The target was a rhodanese domain-containing protein from Pseudomonadota.

Target sequence: MTQNQDPAVHEISVDEFDEFIENHETLVILDVREPAEHAAAHIPRSVNVPLDLLAAAATAGTPTTNPALAGAREKTIVIYCADGSTSRKAVALLQARGFERVYCLAGGLAHWRAAGQAVIAEDA

Starting antibody Fv, numbered sequentially along each chain: VH: QVQLVESGGGVVQPGRSLRLSCAASGFTLSSQLTHWVRQAPGKGLEWVAVILGDGDPTYYTDSVKGRFTISRDNSKNTLYLQMNTLRAEDTAVYYCARFPFTESDSSDPEEDVWGKGTTVTVSS VL: DIQMTQSPSSLSASVGDRVTITCRASQSIIFLVNWYQQKPGKAPKLLIYAADFLASGVPSRFSGSGSGTDFTLTISSLQPEDFATYYCQQFEQFPWTFGGGTKVEIK

Co-folded model of the target and the binder:
Amino acid sequence: MTQNQDPAVHEISVDEFDEFIENHETLVILDVREPAEHAAAHIPRSVNVPLDLLAAAATAGTPTTNPALAGAREKTIVIYCADGSTSRKAVALLQARGFERVYCLAGGLAHWRAAGQAVIAEDA
Amino acid sequence: QVQLVESGGGVVQPGRSLRLSCAASGFTLSSQLTHWVRQAPGKGLEWVAVILGDGDPTYYTDSVKGRFTISRDNSKNTLYLQMNTLRAEDTAVYYCARFPFTESDSSDPEEDVWGKGTTVTVSS
Amino acid sequence: DIQMTQSPSSLSASVGDRVTITCRASQSIIFLVNWYQQKPGKAPKLLIYAADFLASGVPSRFSGSGSGTDFTLTISSLQPEDFATYYCQQFEQFPWTFGGGTKVEIK
Repeated sequence: MTQNQDPAVHEISVDEFDEFIENHETLVILDVREPAEHAAAHIPRSVNVPLDLLAAAATAGTPTTNPALAGAREKTIVIYCADGSTSRKAVALLQARGFERVYCLAGGLAHWRAAGQAVIAEDA
Repeated sequence: QVQLVESGGGVVQPGRSLRLSCAASGFTLSSQLTHWVRQAPGKGLEWVAVILGDGDPTYYTDSVKGRFTISRDNSKNTLYLQMNTLRAEDTAVYYCARFPFTESDSSDPEEDVWGKGTTVTVSS
Repeated sequence: DIQMTQSPSSLSASVGDRVTITCRASQSIIFLVNWYQQKPGKAPKLLIYAADFLASGVPSRFSGSGSGTDFTLTISSLQPEDFATYYCQQFEQFPWTFGGGTKVEIK
């Protein structure tokens, strides 16, 4: 069944994400949930950019540019939401804007937690 | 209301230049992804060019690369297509469009917006 | 470059029929495909984005599916206003490309 070319991959498992964390020098982790959800529990190192703000945050050279996305077209970006349903929209949004190594976490934060992986919270 | 209006089309001889304009109202071009799509008489749609943002790259279909330049003037909320060295195969209706934004909290959310088109005819 | 091969190029159908239009990508893509409807003399209109997300205001009889190389637009019960030309468009990589279109005509 092996081919000369692998298919495109935009959705990754928790195990694959762990490999990305260990192996990528310039990994960006995006949480596209609302700020209150991020504050309550999020994946370590993740940057919160709510989905409705992502287009502006990804546009270079403006006051709304997010520093984590500035110059990030060469970086590997992994996006998650609560259950994986909306992070596909974020992949499509960034891909259309020239971010070519963009992935979403299958099953979102729910699968991350079910796999026994750590989350952190902001203090009250 | 949200609108895109193209202008600048006309009849020109091969080898000449035209500049198309696309004036946006009801939304800010700099916060959105906008592109040009053309349609030759009796033919299908062909993607032409996109500009991603201030300081971000531009991309073109192969047949126009090196001849066409997409640009944006944020102070006028206007997208441009400079078309140099025009050829007969560039004859088409040229549409300006907002590429779909996959998230929304507004009354005109992530729907694309298309102009009515402006006609370019390249003939001797 | 990724080529999008759309089939059929045209079809005839009656009101109430189930209609299926397919698009095949020349390279594997996962879900970065949009579907557009265009009526004569009009600009295109988005129906489906990113393979299966229904655009705002589009009737639920429209649906999209597929992954990899094969993508499908389905109209579950064709209505008189659905007679139009339909296009797929990939945005996995630049240059973006449209399929050749499928004209849906009344029988």

All structures and binding outcomes here are predictions, with no experimental measurements behind them.

## Round 1

Relative to the starting baseline, heavy D54Y + heavy D105G + light F31R was predicted to disfavor complex formation. The mutations removed negative charges from CDR-H2 and CDR-H3 and replaced a CDR-L1 aromatic ring with a positive charge. Neither design was placed reliably on the target, so contacts could not explain the loss. The starting design was kept.

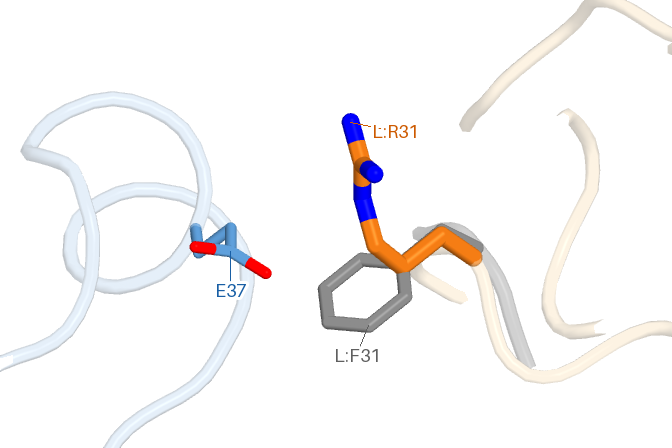
Light F31R is shown with target Glu37, with the old side chain in gray, the new one in orange and the target in blue. In every panel, a dashed line is a polar contact in that particular model; the text counts only contacts that most of the models share.

## Round 2

Consider heavy D54Y + heavy P57G + light I30A: predicted affinity fell below the baseline. CDR-H2 traded an acid for an aromatic ring and a rigid proline for a flexible glycine, while CDR-L1 lost hydrophobic bulk. A looser loop can cost more to order on binding, but without a dependable pose that remained conjecture. The mutations were dropped.

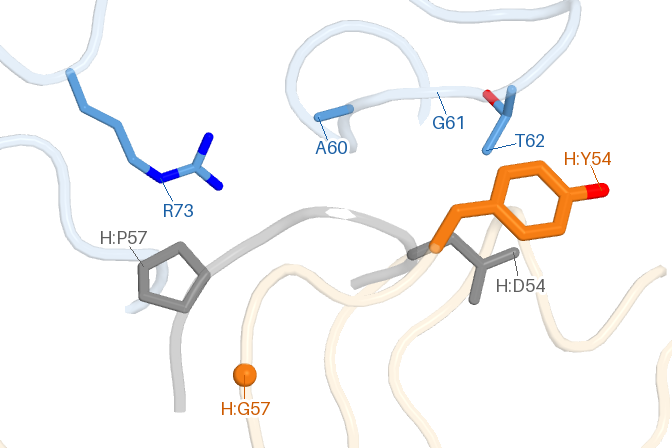
Heavy D54Y + heavy P57G is shown with target Ala60, Gly61, Thr62 and Arg73.

## Round 3

Judged against the baseline, heavy L33I + heavy T102Q + light I29V conferred diminished binding in the prediction. Conservative aliphatic swaps in CDR-H1 and CDR-L1 accompanied a longer polar side chain in CDR-H3. The binding geometry stayed uncertain, no single mutation could be blamed, and the baseline stood.

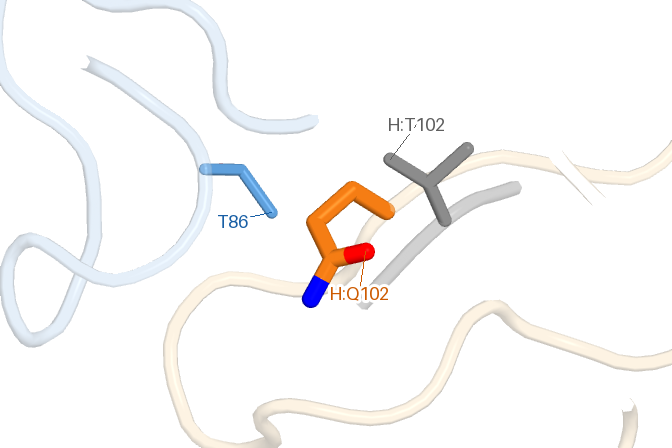
Heavy T102Q is shown with target Thr86.

## Round 4

When heavy Q32T + light S28R + light F94S was made, predicted binding went down. The set shortened a polar residue in CDR-H1, added a positive charge to CDR-L1 and stripped a ring from CDR-L3. There were no trustworthy contacts to interpret, and the variant was set aside.

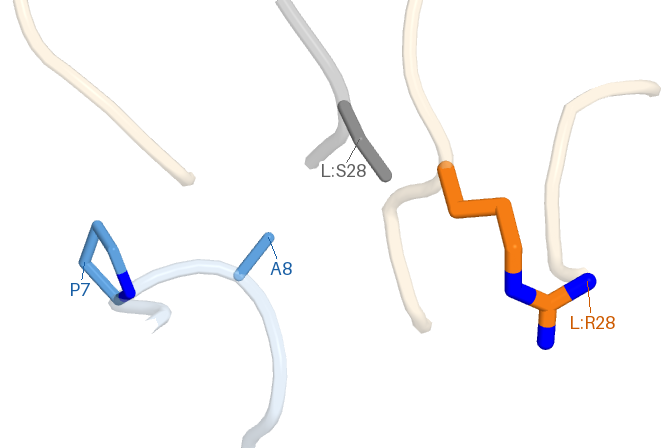
Light S28R is shown with target Pro7 and Ala8.

## Round 5

In the modelling, light L32T + light F94L + light W96V appeared to compromise binding. Each mutation shrank a hydrophobic side chain in CDR-L1 or CDR-L3. This may have left less surface to bury, although no reliable complex supported that reading. None was carried forward.

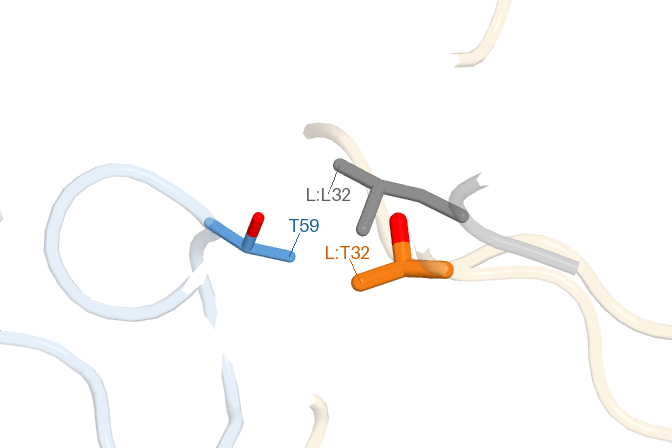
Light L32T is shown with target Thr59.

## Round 6

Against the baseline, the light F31Y + light D52Q + light E92Q variant lost on predicted affinity. It added a hydroxyl to a CDR-L1 ring and replaced acids in CDR-L2 and CDR-L3 with neutral amides. With its placement unresolved, the cause was unclear, and the starting design remained the baseline.

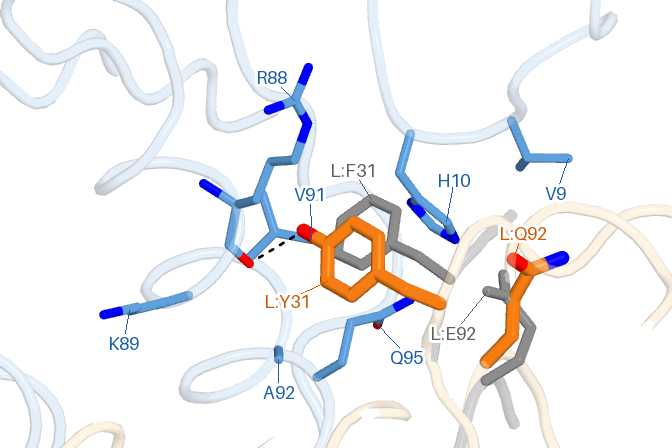
Light F31Y + light E92Q is shown with target residues including His10, Arg88, Val91 and Gln95.

## Round 7

Relative to the baseline, heavy S31N + heavy D56E + heavy T102S was predicted to favor complex formation, and a credible pose emerged. In CDR-H2, heavy Glu56 lay against target Ala60 and Arg73 and formed a salt bridge with the arginine. Heavy Asn31 in CDR-H1 only grazed target Ala55 and Thr59, while heavy Ser102 in CDR-H3 made no consistent contact.

Glutamate carries the same charge as aspartate but reaches one methylene farther, which may have brought the salt bridge within range. Because the mutations arrived together, however, none could take sole credit. All three entered the new baseline.

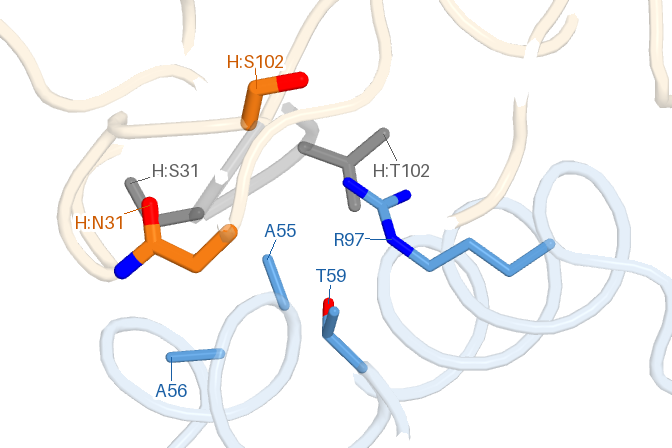
Heavy S31N + heavy T102S is shown with target Ala55, Ala56, Thr59 and Arg97.

## Round 8

Consider heavy D105Y + light F53D + light E92L: computed affinity was lowered sharply from the baseline. Light Phe53 in CDR-L2 had rested against target Arg88 and Lys89, and light Glu92 in CDR-L3 had made a backbone hydrogen bond to target Gln95. Heavy Asp105 had no steady partner. The variant no longer docked convincingly and was discarded.

An aspartate beside basic residues might look attractive. Yet arginine and lysine also have long hydrocarbon stems that a ring can cover, and losing that packing may have contributed.

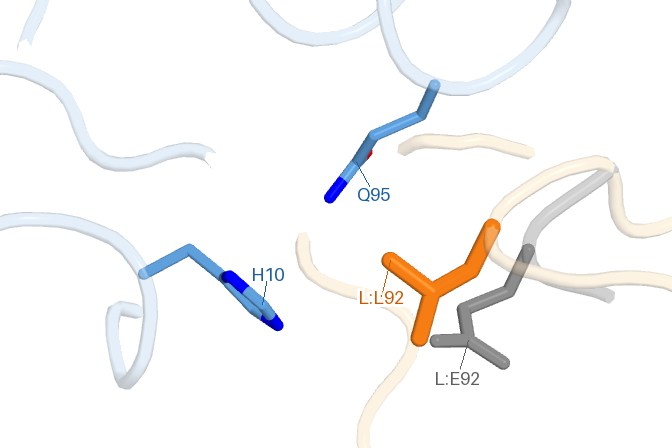
Light E92L is shown with target His10 and Gln95.

## Round 9

Judged against the baseline, heavy N31G + heavy S102R + light F53Y conferred greatly diminished predicted binding. Glycine removed the side chain at a position that had brushed target Ala55 and Thr59, and tyrosine added a hydroxyl to the ring beside target Arg88 and Lys89. Heavy Arg102 brought bulk and positive charge to a position without stable contacts, possibly a poor match for a site rich in basic residues. The variant had no reliable pose to test that idea, and the baseline held.

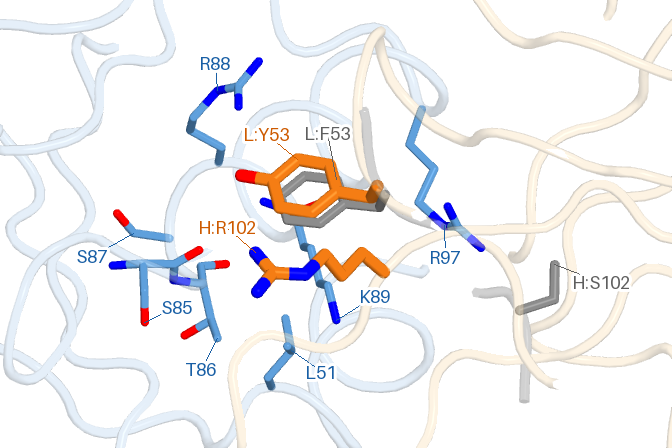
Heavy S102R + light F53Y is overlaid on the earlier pose, with target residues including Leu51, Arg88, Lys89 and Arg97.

## Round 10

With heavy L52G + light L32F + light E92L in place, predicted binding went down steeply. Heavy Leu52 in CDR-H2 had leaned on target Arg97, and light Leu32 in CDR-L1 had fitted against target Ala92 and Gln95. Light Glu92, with its backbone bond to that same glutamine, was also replaced.

No dependable pose remained. Glycine plausibly left a gap beside the arginine, while phenylalanine may have been too large to sit so close to the target helix. The set was rejected.

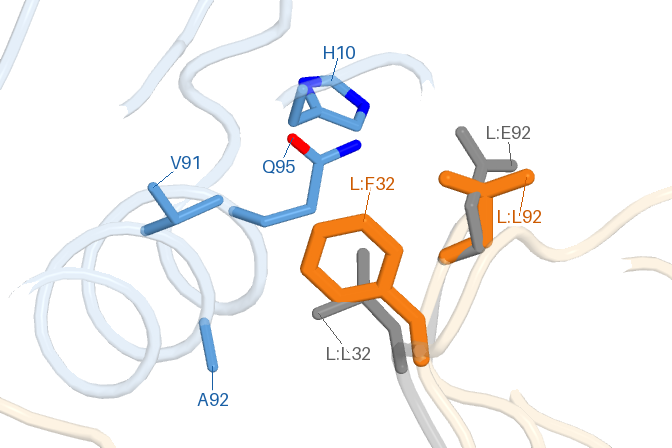
Light L32F + light E92L is overlaid on the earlier pose, with target His10, Val91, Ala92 and Gln95.

## Round 11

In the prediction, heavy F99L + light F31Y + light D52G appeared roughly neutral for binding. Heavy Leu99 lost the contact that phenylalanine had made with target Ala96, and light Gly52 gave up a salt bridge to target Arg88. Light Tyr31 kept its predecessor's packing against Arg88 and added a hydrogen bond to that residue's backbone, but no longer met target Val91.

The pose also shifted. Heavy Phe101 settled onto target Ala92 and Leu93 and gained a backbone hydrogen bond to target Arg97. Meanwhile, heavy Leu33, light Tyr49 and light Phe53 parted from target Ala96, Ala92 and Arg88, respectively. Gains and losses may have cancelled, and the baseline was retained.

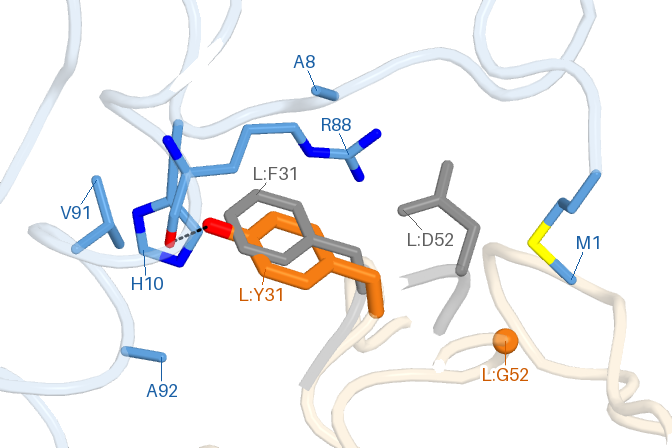
Light F31Y + light D52G is shown with target residues including His10, Arg88, Val91 and Ala92.

## Round 12

Against the baseline, the heavy F101M + heavy S102Y + heavy D108E variant lost on computed affinity. All three positions lay in CDR-H3. In the baseline, heavy Phe101 only skimmed target Ala55 and Leu93, and the other two had no persistent contacts. The variant could not be placed with confidence, which these sparse contacts did little to explain, though an altered loop shape was one possibility. The baseline was unchanged.

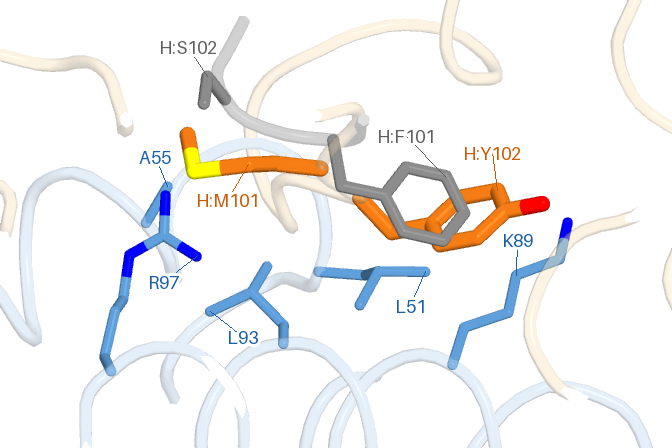
Heavy F101M + heavy S102Y is overlaid on the earlier pose, with target Leu51, Ala55, Lys89, Leu93 and Arg97.

## Round 13

Relative to the baseline, heavy L33I + heavy T34I + light I30F was predicted to favor complex formation strongly. In CDR-L1, light Ile30 had lain along target Ala8, Val9 and His10. Phenylalanine instead spanned target His10, Glu11, Val91 and Cys104, linking the N-terminal stretch to residues distant in sequence. In CDR-H1, heavy Ile33 kept the leucine's contact with target Arg97 but not with Ala96. Heavy position 34 had no steady target contact before or after.

As the pose shifted, heavy Phe101 gained packing against target Ala92 and Leu93 and a backbone hydrogen bond to target Arg97. Heavy Glu56, heavy Phe99 and light Tyr49 lost their packing against target Ala60, Ala96 and Ala92, respectively.

Heavy Phe101 had made the same gains in round 11 without a net benefit. The broad ring of light Phe30, covering a partly hydrophobic patch, was therefore an appealing explanation, although no variant isolated it. All three mutations joined the baseline.

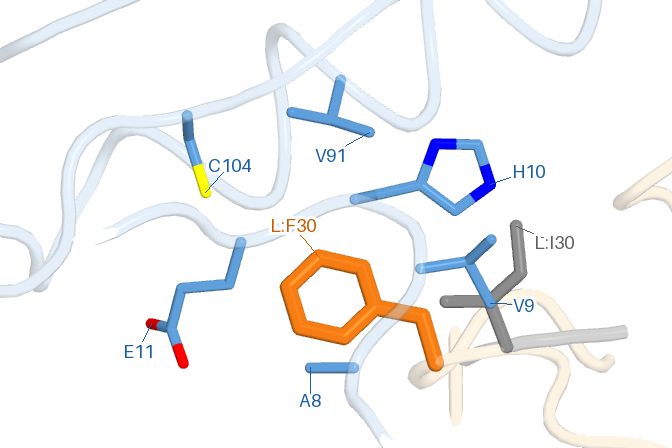
Light I30F is shown with target Ala8, Val9, His10, Glu11, Val91 and Cys104.

## Round 14

Consider heavy S107E + light L32F + light F91L: predicted affinity dropped far below the baseline. Heavy Ser107 in CDR-H3 had hydrogen-bonded to the backbone of target Leu51, Asp52, Leu54 and Ala55. A small hydroxyl suits such a niche, where a long, charged glutamate would probably fit poorly.

Light Leu32 had sat against target His10, Ala92 and Gln95, and light Phe91 in CDR-L3 had covered target Ala92 and Ala96. Enlarging one and shrinking the other may have spoiled the fit along the helix. The variant lacked a credible pose and was dropped.

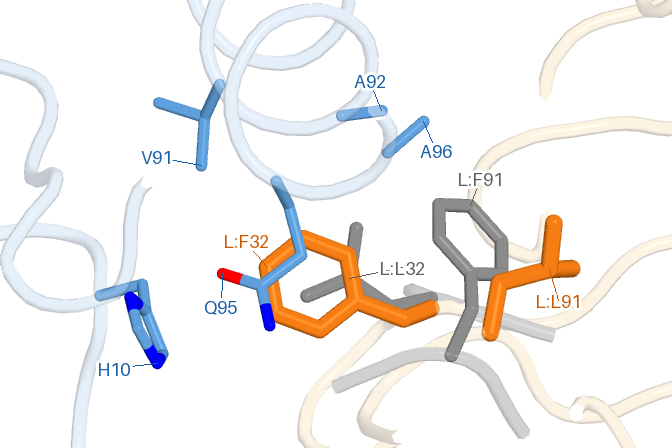
Light L32F + light F91L is shown with target His10, Val91, Ala92, Gln95 and Ala96.

## Round 15

Judged against the baseline, heavy F101A + heavy E103P + light F53V conferred much weaker modelled binding. Heavy Phe101 had covered target Ala92, Leu93 and Ala96, and both it and heavy Glu103 had made backbone hydrogen bonds to target Arg97.

The variant adopted a different pose, with heavy Ala101 meeting target Glu34 and heavy Pro103 finding no stable partner. Light Val53 only brushed target Lys89, where phenylalanine had packed. Removing two rings while constraining the CDR-H3 backbone with proline probably undermined the earlier arrangement. The baseline stayed.

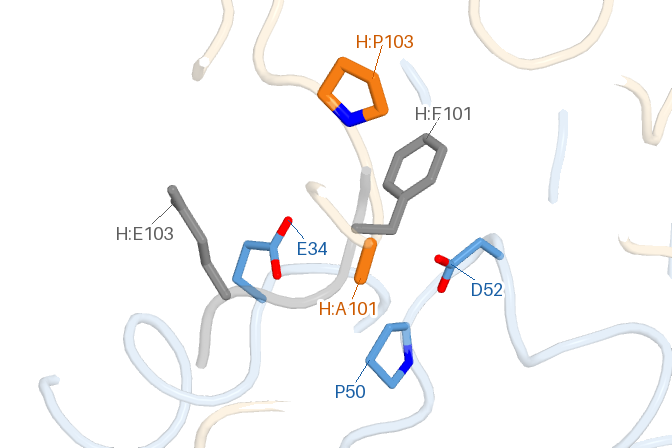
Heavy F101A + heavy E103P is shown with target Glu34, Pro50 and Asp52.

## Round 16

When heavy F101H + light F53N + light E92L was introduced, predicted binding went down markedly. Heavy His101 left the hydrophobic helix face for target Arg73, and light Asn53 grazed target Glu74 and Lys75 instead of resting on Lys89. Light Glu92 had packed against and hydrogen-bonded to target His10, besides its backbone bond to Gln95, whereas leucine merely skimmed target Pro67.

The shift also broke the salt bridge from heavy Asp108 to target Lys89, along with backbone hydrogen bonds from heavy Glu103 to target Arg97 and from light Ala50 to target Arg88. Making packing residues more polar and a hydrogen-bonding residue nonpolar likely mismatched the site. The mutations were not kept.

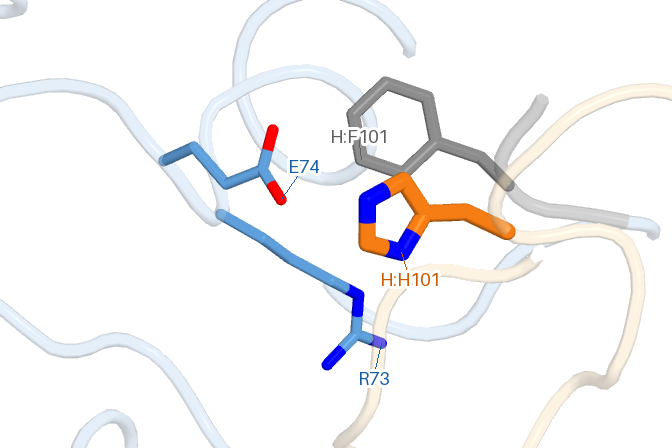
Heavy F101H is shown with target Arg73 and Glu74.

## The resulting design

The best design came from round 13 and carried heavy S31N + heavy L33I + heavy T34I + heavy D56E + heavy T102S + light I30F. Its predicted binding was far better than that of the starting design, and its interface was modelled with moderate confidence.

Final sequence: VH: QVQLVESGGGVVQPGRSLRLSCAASGFTLSNQIIHWVRQAPGKGLEWVAVILGDGEPTYYTDSVKGRFTISRDNSKNTLYLQMNTLRAEDTAVYYCARFPFSESDSSDPEEDVWGKGTTVTVSS VL: DIQMTQSPSSLSASVGDRVTITCRASQSIFFLVNWYQQKPGKAPKLLIYAADFLASGVPSRFSGSGSGTDFTLTISSLQPEDFATYYCQQFEQFPWTFGGGTKVEIK

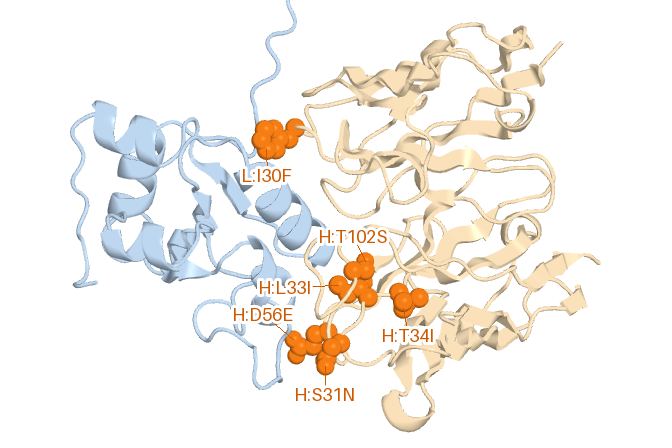
The whole final complex is shown with the target in pale blue, the binder in pale orange and the side chains that differ from the start as orange spheres.

## What the predictions favored

The predictions favored hydrophobic coverage of the target helix from Arg88 to Arg97. Aromatic rings at heavy Phe101 and light Phe31, Phe91 and Trp96 covered its small alanines, alongside the aliphatic light Leu32. Heavy Ile33 and Leu52 supported target Arg97, and the ring of light Phe30 extended the interface to target Glu11 and Cys104.

Around this core, the favored design placed a small hydroxyl at heavy Ser107 against the target backbone and a hydrogen-bonding side chain at light Glu92 against target His10. Acids at heavy Asp108 and light Asp52 paired with target Lys89 and Arg88, although one variant lost the latter bridge without a net predicted cost.

The predictions disfavored every set that replaced heavy Phe101 or light Phe53, enlarged light Leu32 to phenylalanine, or put leucine at light position 92. The same held for the single sets containing heavy L52G or heavy S107E. Since these mutations always came with others, they are best avoided as likely risks whose individual costs remain unknown.